Our target is a heme-binding protein from Oceanospirillaceae.

Here is its sequence: MNHLTSQQVKNMLLRAEEKAAEINVFASICIVDAGGHLLGFSRMDNAAPGPVEVSQRKAVTSALFRRESGAFGKVARERPLTGIELSNGGLALFNGGLPISCQGIALGGIGVAGGTADEDLEIARYALEVLG

And here is the starting nanobody, numbered sequentially along the chain: QVQLQESGGGLVQPGGSLRLSCAASGSTFSDYAMGWYRQAPGKQREQVATINTLGQTFYADSVKGRFTISRDNAKNTVYLQMNSLKPEDTAVYYCNAKRRRGWGDSENSWGQGTQVTVSS

Backbone model:
């Protein structure tokens, strides 16, 4: 698998919405390609407006740095990399973003925002299960 | 702060039915997602059924088709109708109430539990 298909993106968004509703989170979910360009986005009914852009920044951060957005945030605080969050149109340096890969090939990133950090990660992980 | 009181547990033969109730007090019930969880001896607490603030319902695979969660917001009560009970359903059943307080913040409350025993 060298790229995410439109159907795979749709399936991941649907799985994310299902898990979010199950745990009573009304989320925004964003999926981007390996270069950080938008592949798909969903804003659930009752999702707060602030998390809309946050989900996008989490997806981009995870795709471009090939790491969980929270794990990259820890690196940025510890080295430090003060100001790196201004790069790439803005990065989200906290939990809720996951890289998407298959057999070592970077495919993109997913970002979820709307719940607690743990809830956002649970939703993101459940969505990625559709890729196997 | 919501307070939860379960009732309806007991001893039942395999194939039997029970209806659990959970009464809530002290807060606006309609703001809460409600759920039933269970814990058997030596096991971790597991989700059985949940109903969110929009009334959508979700079930563990092990209980789909046998259990039904419902809520009555006028009576501040959530129910679990348990049909076709099996010995592996034996556990303490806990009512849970969860409310979002804002972005990234939530309230999570538990009842004291009610024992369900399915004796073969």
């Amino acid at each position: 698998m060298n790229h995410l298909t439109s159907q795979q993106v749709k399936n991941m968004l649907l799985r994310a919405e299902e898990k979010a509703a199950e745990i009573n989170v009304f989320a925004s979910i964003c999926i981007v390609d390996a270069g950080g360009h938008l592949l798909g986005f969903s804003r659930m009914d009752n999702a707060a407006p602030g998390p809309v852009e946050v989900s996008q920044r989490k997806a981009v951060t995870s795709a471009l740095f090939r790491r969980e957005s929270g794990a990259f945030g820890k690196v940025a605080r510890e080295r430090p990399l003060t100001g790196i969050e201004l790069s790439n149109g803005g990065l989200a340096l906290f939990n809720g973003g996951l890289p998407i890969s298959c057999q070592g090939i970077a495919l993109g990133g997913i970002g979820v925002a709307g719940g607690t950090a743990d809830e956002d990660l649970e939703i993101a992980r459940y969505a990625l299960e559709v890729l196997g | 702060q919501v307070q939860l009181q379960e009732s309806g547990g007991g001893l039942v033969q395999p194939g039997g039915s029970l209806r659990l109730s959970c009464a809530a007090s002290g807060s606006t019930f309609s703001d809460y997602a409600m759920g039933w969880y269970r814990q058997a001896p030596g096991k971790q607490r597991e989700q059985v059924a949940t109903i969110n603030t929009l009334g959508q319902t979700f079930y563990a695979d092990s209980v789909k088709g046998r259990f039904t969660i419902s809520r009555d917001n006028a009576k501040n009560t959530v129910y679990l109708q348990m049909n076709s009970l099996k010995p592996e359903d034996t556990a303490v059943y806990y009512c849970n109430a969860k409310r979002r307080r804002g972005w990234g913040d939530s309230e999570n409350s538990w009842g004291q539990g009610t024992q369900v025993t399915v004796s073969s």

Every structure and binding effect you will meet is computed rather than measured, and could be mistaken.

We begin with T53I/L54V/G104D. In the binder's CDR2, T53 hydrogen-bonds to target N24 and L54 leans on target F26, while G104 in CDR3 only grazes target G115 and T116. Relative to the starting design, these mutations are predicted to leave the association about unchanged. I53 gives up the bonds to N24 and joins V54 against F26, and D104 hardly reaches T116. Greasy contact may be making up for lost polar contact. The starting design remains our template, the best design so far.

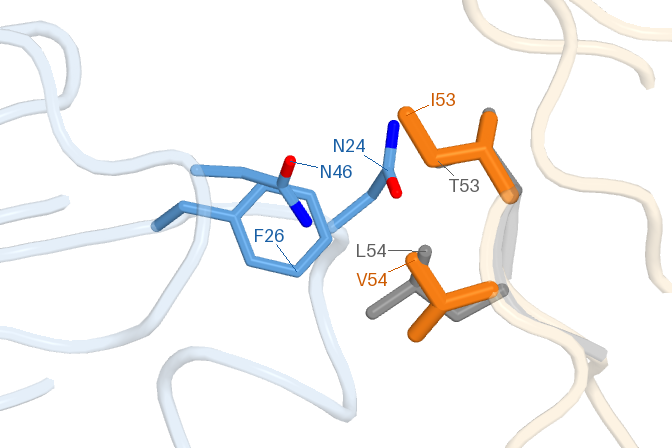
T53I/L54V near target N24, F26 and N46, with old side chains in gray, new ones in orange and target residues in blue. These views use one predicted model apiece and draw its polar contacts as dashes; some don't hold up in repeat predictions, and the text doesn't count them.

Next comes A33G, in CDR1, where the alanine rests against target N24. The binder bearing A33G is predicted to stick better than the template. Glycine itself scarcely meets N24, but binder N52 now reaches target F26, and the backbone of binder K98 bonds to N24. Removing the methyl group probably lets the surrounding loops settle around that asparagine. A33G goes into the template.

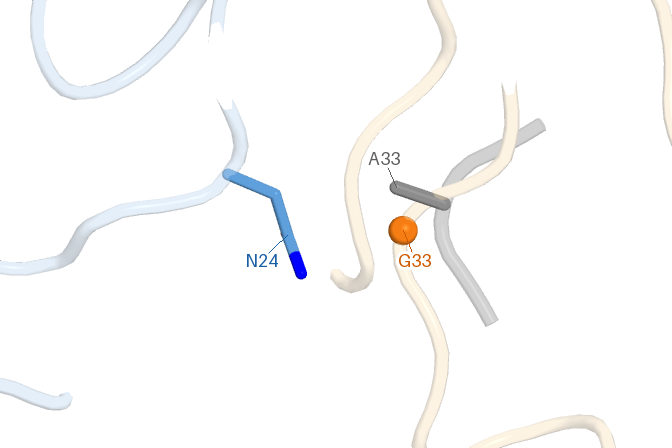
A33G beside target N24.

Now we move to CDR3 with R100Q/W103F/G104D. In the current template, R100 hydrogen-bonds to the backbone of target G114, and neither W103 nor G104 has a steady partner. Our calculations indicate that this combination favors complex formation. Q100 keeps the bond to G114, F103 settles against target P51 and F94, and D104 lies on target T116 while bonding to the backbone of A117. The loop seems to gain both a hydrophobic and a polar foothold, though we cannot divide the credit. We carry all three mutations forward.

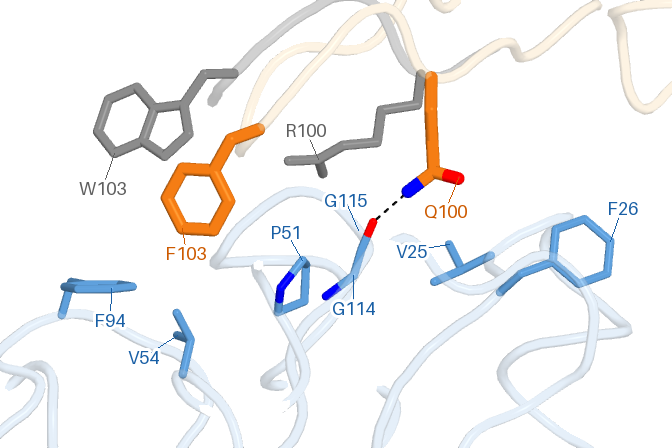
R100Q/W103F amid target V25, F26, P51, V54, F94, G114 and G115.

Take T53H/F58T/Q100T. Here the backbone of binder T53 bonds to target N24, F58 in CDR2 covers target A21 and E22, and Q100 bonds to G114. Relative to the template, the predicted association is much weaker. The pose shifts, with H53 meeting target A21, N24 and F26, and T100 making new bonds to target N24, F26 and E119. But T58 has no lasting contact, and binder Q47 and T50 let go of E22. Perhaps the new contacts cannot repay losing hold of that helix. We keep the template.

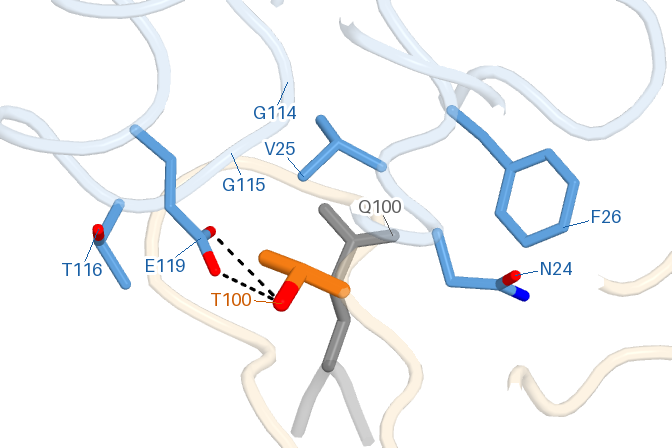
Q100T with target N24, V25, F26, G114, G115, T116 and E119.

What about F58H alone, replacing the ring that covers target A21 and E22? The binder bearing F58H is expected to stick about as well as the template. Histidine covers the same residues, and nearby hydrogen bonds are exchanged: binder Q47 releases E22, for example, while binder Y37 finds its backbone. Another flat ring apparently does the job, but with no gain the template stands.

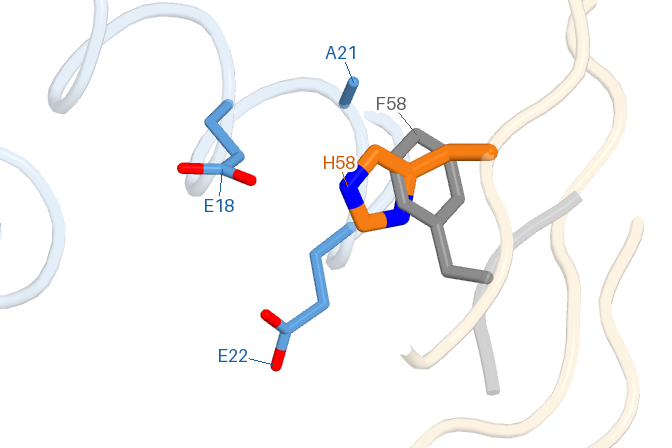
F58H facing target E18, A21 and E22.

Staying at this position, F58G removes the side chain that lies over A21 and E22. Our calculations indicate that it disfavors complex formation. Glycine makes no stable contact, and although some neighbors find new ones, binder N52 and T53 lose their hold on target A21 and N24. The ring may help seat the rest of CDR2, so F58 stays.

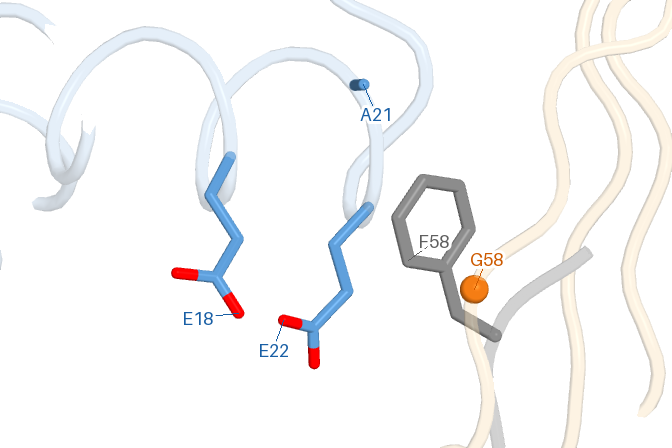
F58G facing target E18, A21 and E22.

The next step is T53R/K98T/D104G. Binder T53 and K98 both bond to target N24 through their backbones, K98 in CDR3 also forms a salt bridge with target E119, and D104 holds T116 and A117. Relative to the template, these mutations greatly weaken the modelled association. The backbone bonds survive and R53 reaches target F26, but the salt bridge is gone, G104 only skims the surface, and binder F103 leaves target F94. A loosened CDR3 is a plausible cause, though no single mutation can be blamed. We discard the set.

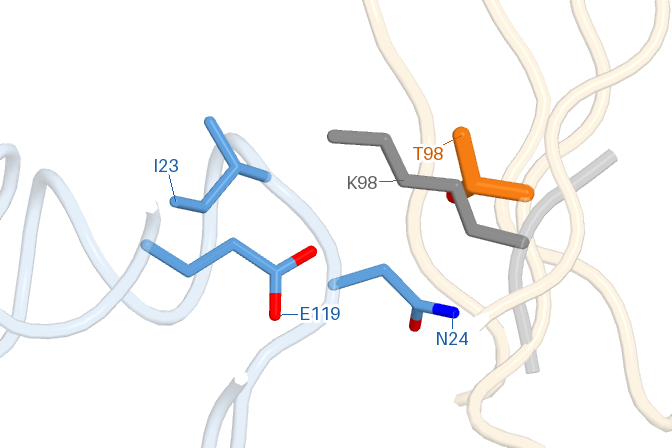
K98T near target I23, N24 and E119.

Consider T53N/F103W/D104G. Again we change T53, with its backbone bond to target N24, and D104, on T116 and A117, this time along with F103, which sits against target P51 and F94. The binder bearing these mutations is predicted to stick far worse than the template. W103 keeps its partners and adds target V54, but G104 loses the bond to A117. N53 trades N24 for target F26, which binder L54 no longer touches. The bigger ring seems unable to offset those losses, and the template is unchanged.

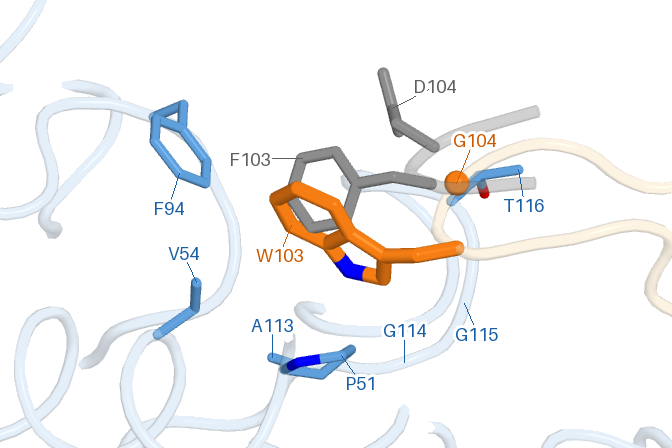
F103W/D104G among target P51, V54, F94, A113, G114, G115 and T116.

Back in CDR2, F58Y adds a hydroxyl to the ring over target A21 and E22. Our calculations indicate that this disfavors complex formation. Tyrosine touches the same residues, so the contacts do not explain the result. Since histidine was tolerated, extra length is a better guess than polarity alone. We stay with phenylalanine.

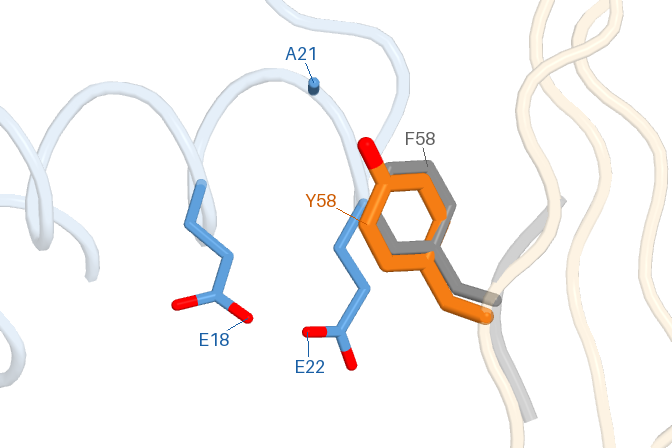
F58Y alongside target E18, A21 and E22.

Now T50N, also in CDR2, where the threonine hydrogen-bonds to the backbone of target E22. Relative to the template, T50N is predicted to weaken the association. Asparagine only brushes E22, and the salt bridge from binder K98 to target E119 disappears too. Both side chains can donate a hydrogen bond, so the placement of threonine's hydroxyl probably matters. T50 stays.

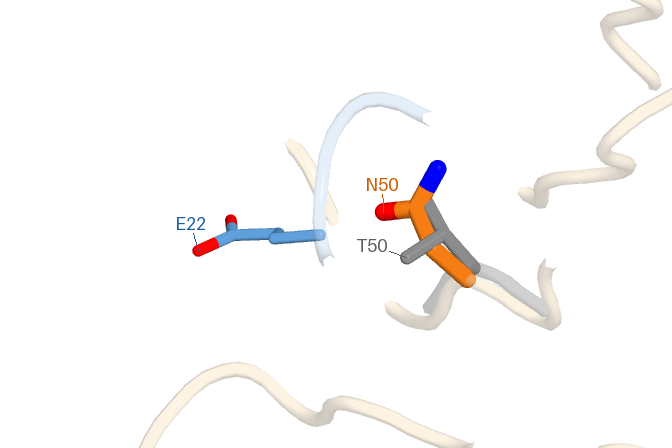
T50N next to target E22.

With Q100L, we replace the CDR3 glutamine that bonds to the backbone of target G114. The binder bearing Q100L is expected to stick worse than the template. Leucine cannot make that bond and hardly touches G114. Elsewhere contacts rearrange, with binder Q47 releasing target E22 and N52 releasing A21 and N24. Arginine and glutamine both bonded to G114, whereas threonine and leucine did not, which suggests a need for a long polar side chain. We retain Q100.

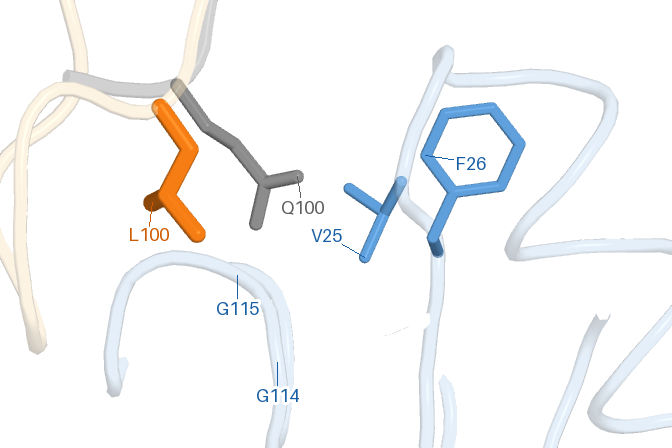
Q100L near target V25, F26, G114 and G115.

Then there is F103L, at the ring that rests on target P51 and F94. Our calculations indicate that it strongly disfavors complex formation. Leucine finds no steady partner, and over in CDR2, binder N52 and T53 lose their hold on target A21 and N24. Being hydrophobic is apparently not enough, and this patch probably needs the reach and flat face of an aromatic ring. The template keeps F103.

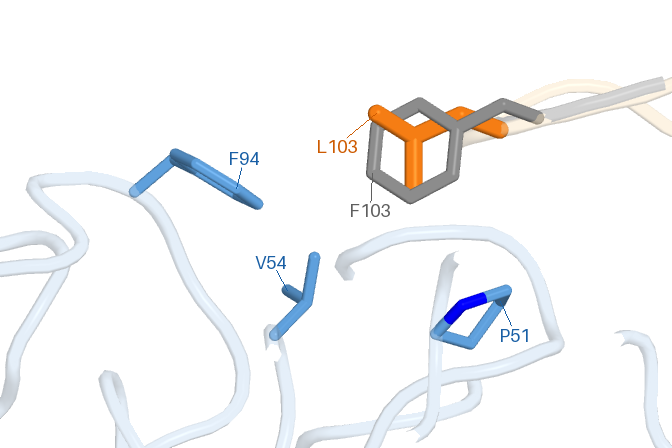
F103L with target P51, V54 and F94.

We return to CDR1 for G33S, where the glycine lies just at the edge of target N24. Relative to the template, the computed association is greatly weakened. Serine presses against N24, while binder N52 and T53 lose that residue and T50 loses its bond to target E22. This fits what we saw with alanine: even a small side chain seems to crowd the site. Glycine stays.

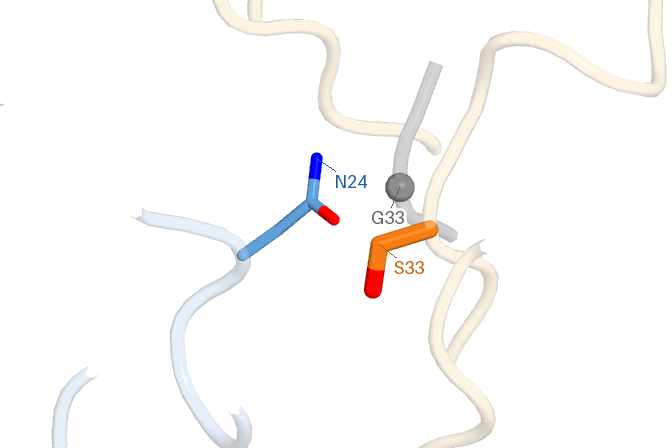
G33S beside target N24.

Next is Q56R, at a CDR2 glutamine that only lightly touches target A21. The binder bearing Q56R is predicted to stick much worse than the template. Arginine makes no lasting contact, and binder N52 and T53 again lose their hold on target A21 and N24. It may disturb how the loop sits, although its own contacts say little about so large a drop. We keep Q56.

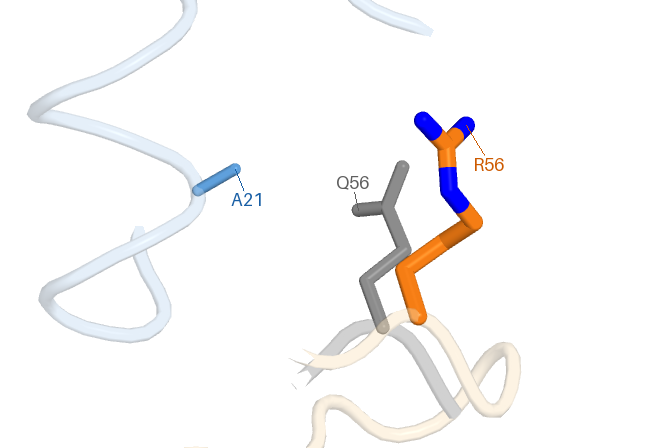
Q56R near target A21.

Now take Y32R/N52S/S106F. Binder Y32 in CDR1 grazes target N24, and S106 in CDR3 grazes target T116 and E119. N52 in CDR2 is more involved, bonding to the backbone of target A21 and resting against N24 and F26. Our calculations indicate that this combination strongly disfavors complex formation. They cannot place the binder reliably, so we have no new contacts to read. Losing N52 is a reasonable suspicion, but either of the bulky newcomers could contribute. The template stands.

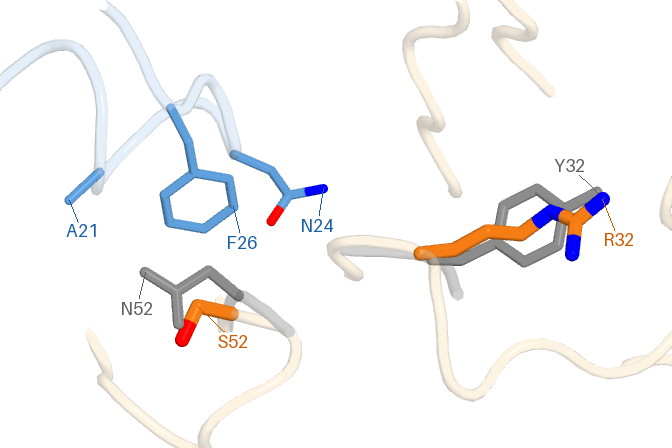
N52S/Y32R, laid onto the template's pose, near target A21, N24 and F26.

That leaves A33G/R100Q/W103F/G104D as the best design overall. It is predicted to bind far better than the starting nanobody, with moderate confidence in the modelled interface.

Here is its sequence: QVQLQESGGGLVQPGGSLRLSCAASGSTFSDYGMGWYRQAPGKQREQVATINTLGQTFYADSVKGRFTISRDNAKNTVYLQMNSLKPEDTAVYYCNAKRQRGFDDSENSWGQGTQVTVSS

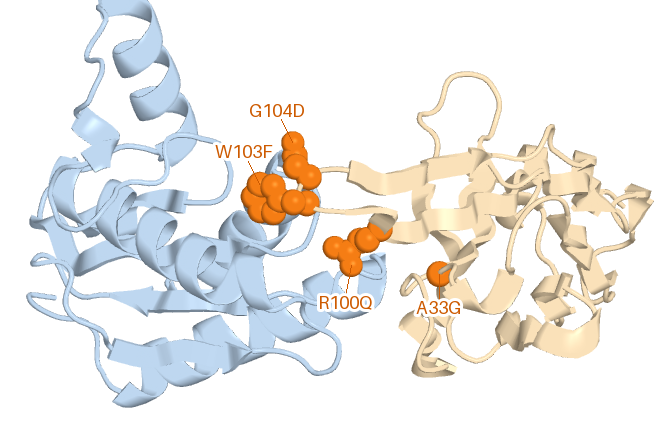
The whole final complex, with the target pale blue, the binder pale orange and the side chains that differ from the start as orange spheres.

So what does this target want? Around target N24, the predictions favor room: glycine at binder position 33, with N52 alongside and the backbones of T53 and K98 supplying hydrogen bonds. Next door, target F26 is met by binder N52 and L54. Along the helix carrying target A21 and E22, they favor phenylalanine or histidine at binder position 58 and threonine at 50, with framework Q47 also bonding to E22.

In CDR3, the predictions favor a long polar side chain at 100 for the backbone of target G114, and phenylalanine at 103 for target P51 and F94. The favored design also pairs K98 with target E119 and D104 with target T116 and A117, though those two binder positions were only ever changed alongside others.

As for what to avoid, the predictions argue against alanine or serine at 33, asparagine at 50, arginine at 56, glycine or tyrosine at 58, and leucine at 100 or 103. More broadly, they favor leaving the hydrogen bonds around target A21, E22 and N24 in place, since contacts gained elsewhere seldom appear to make up for them.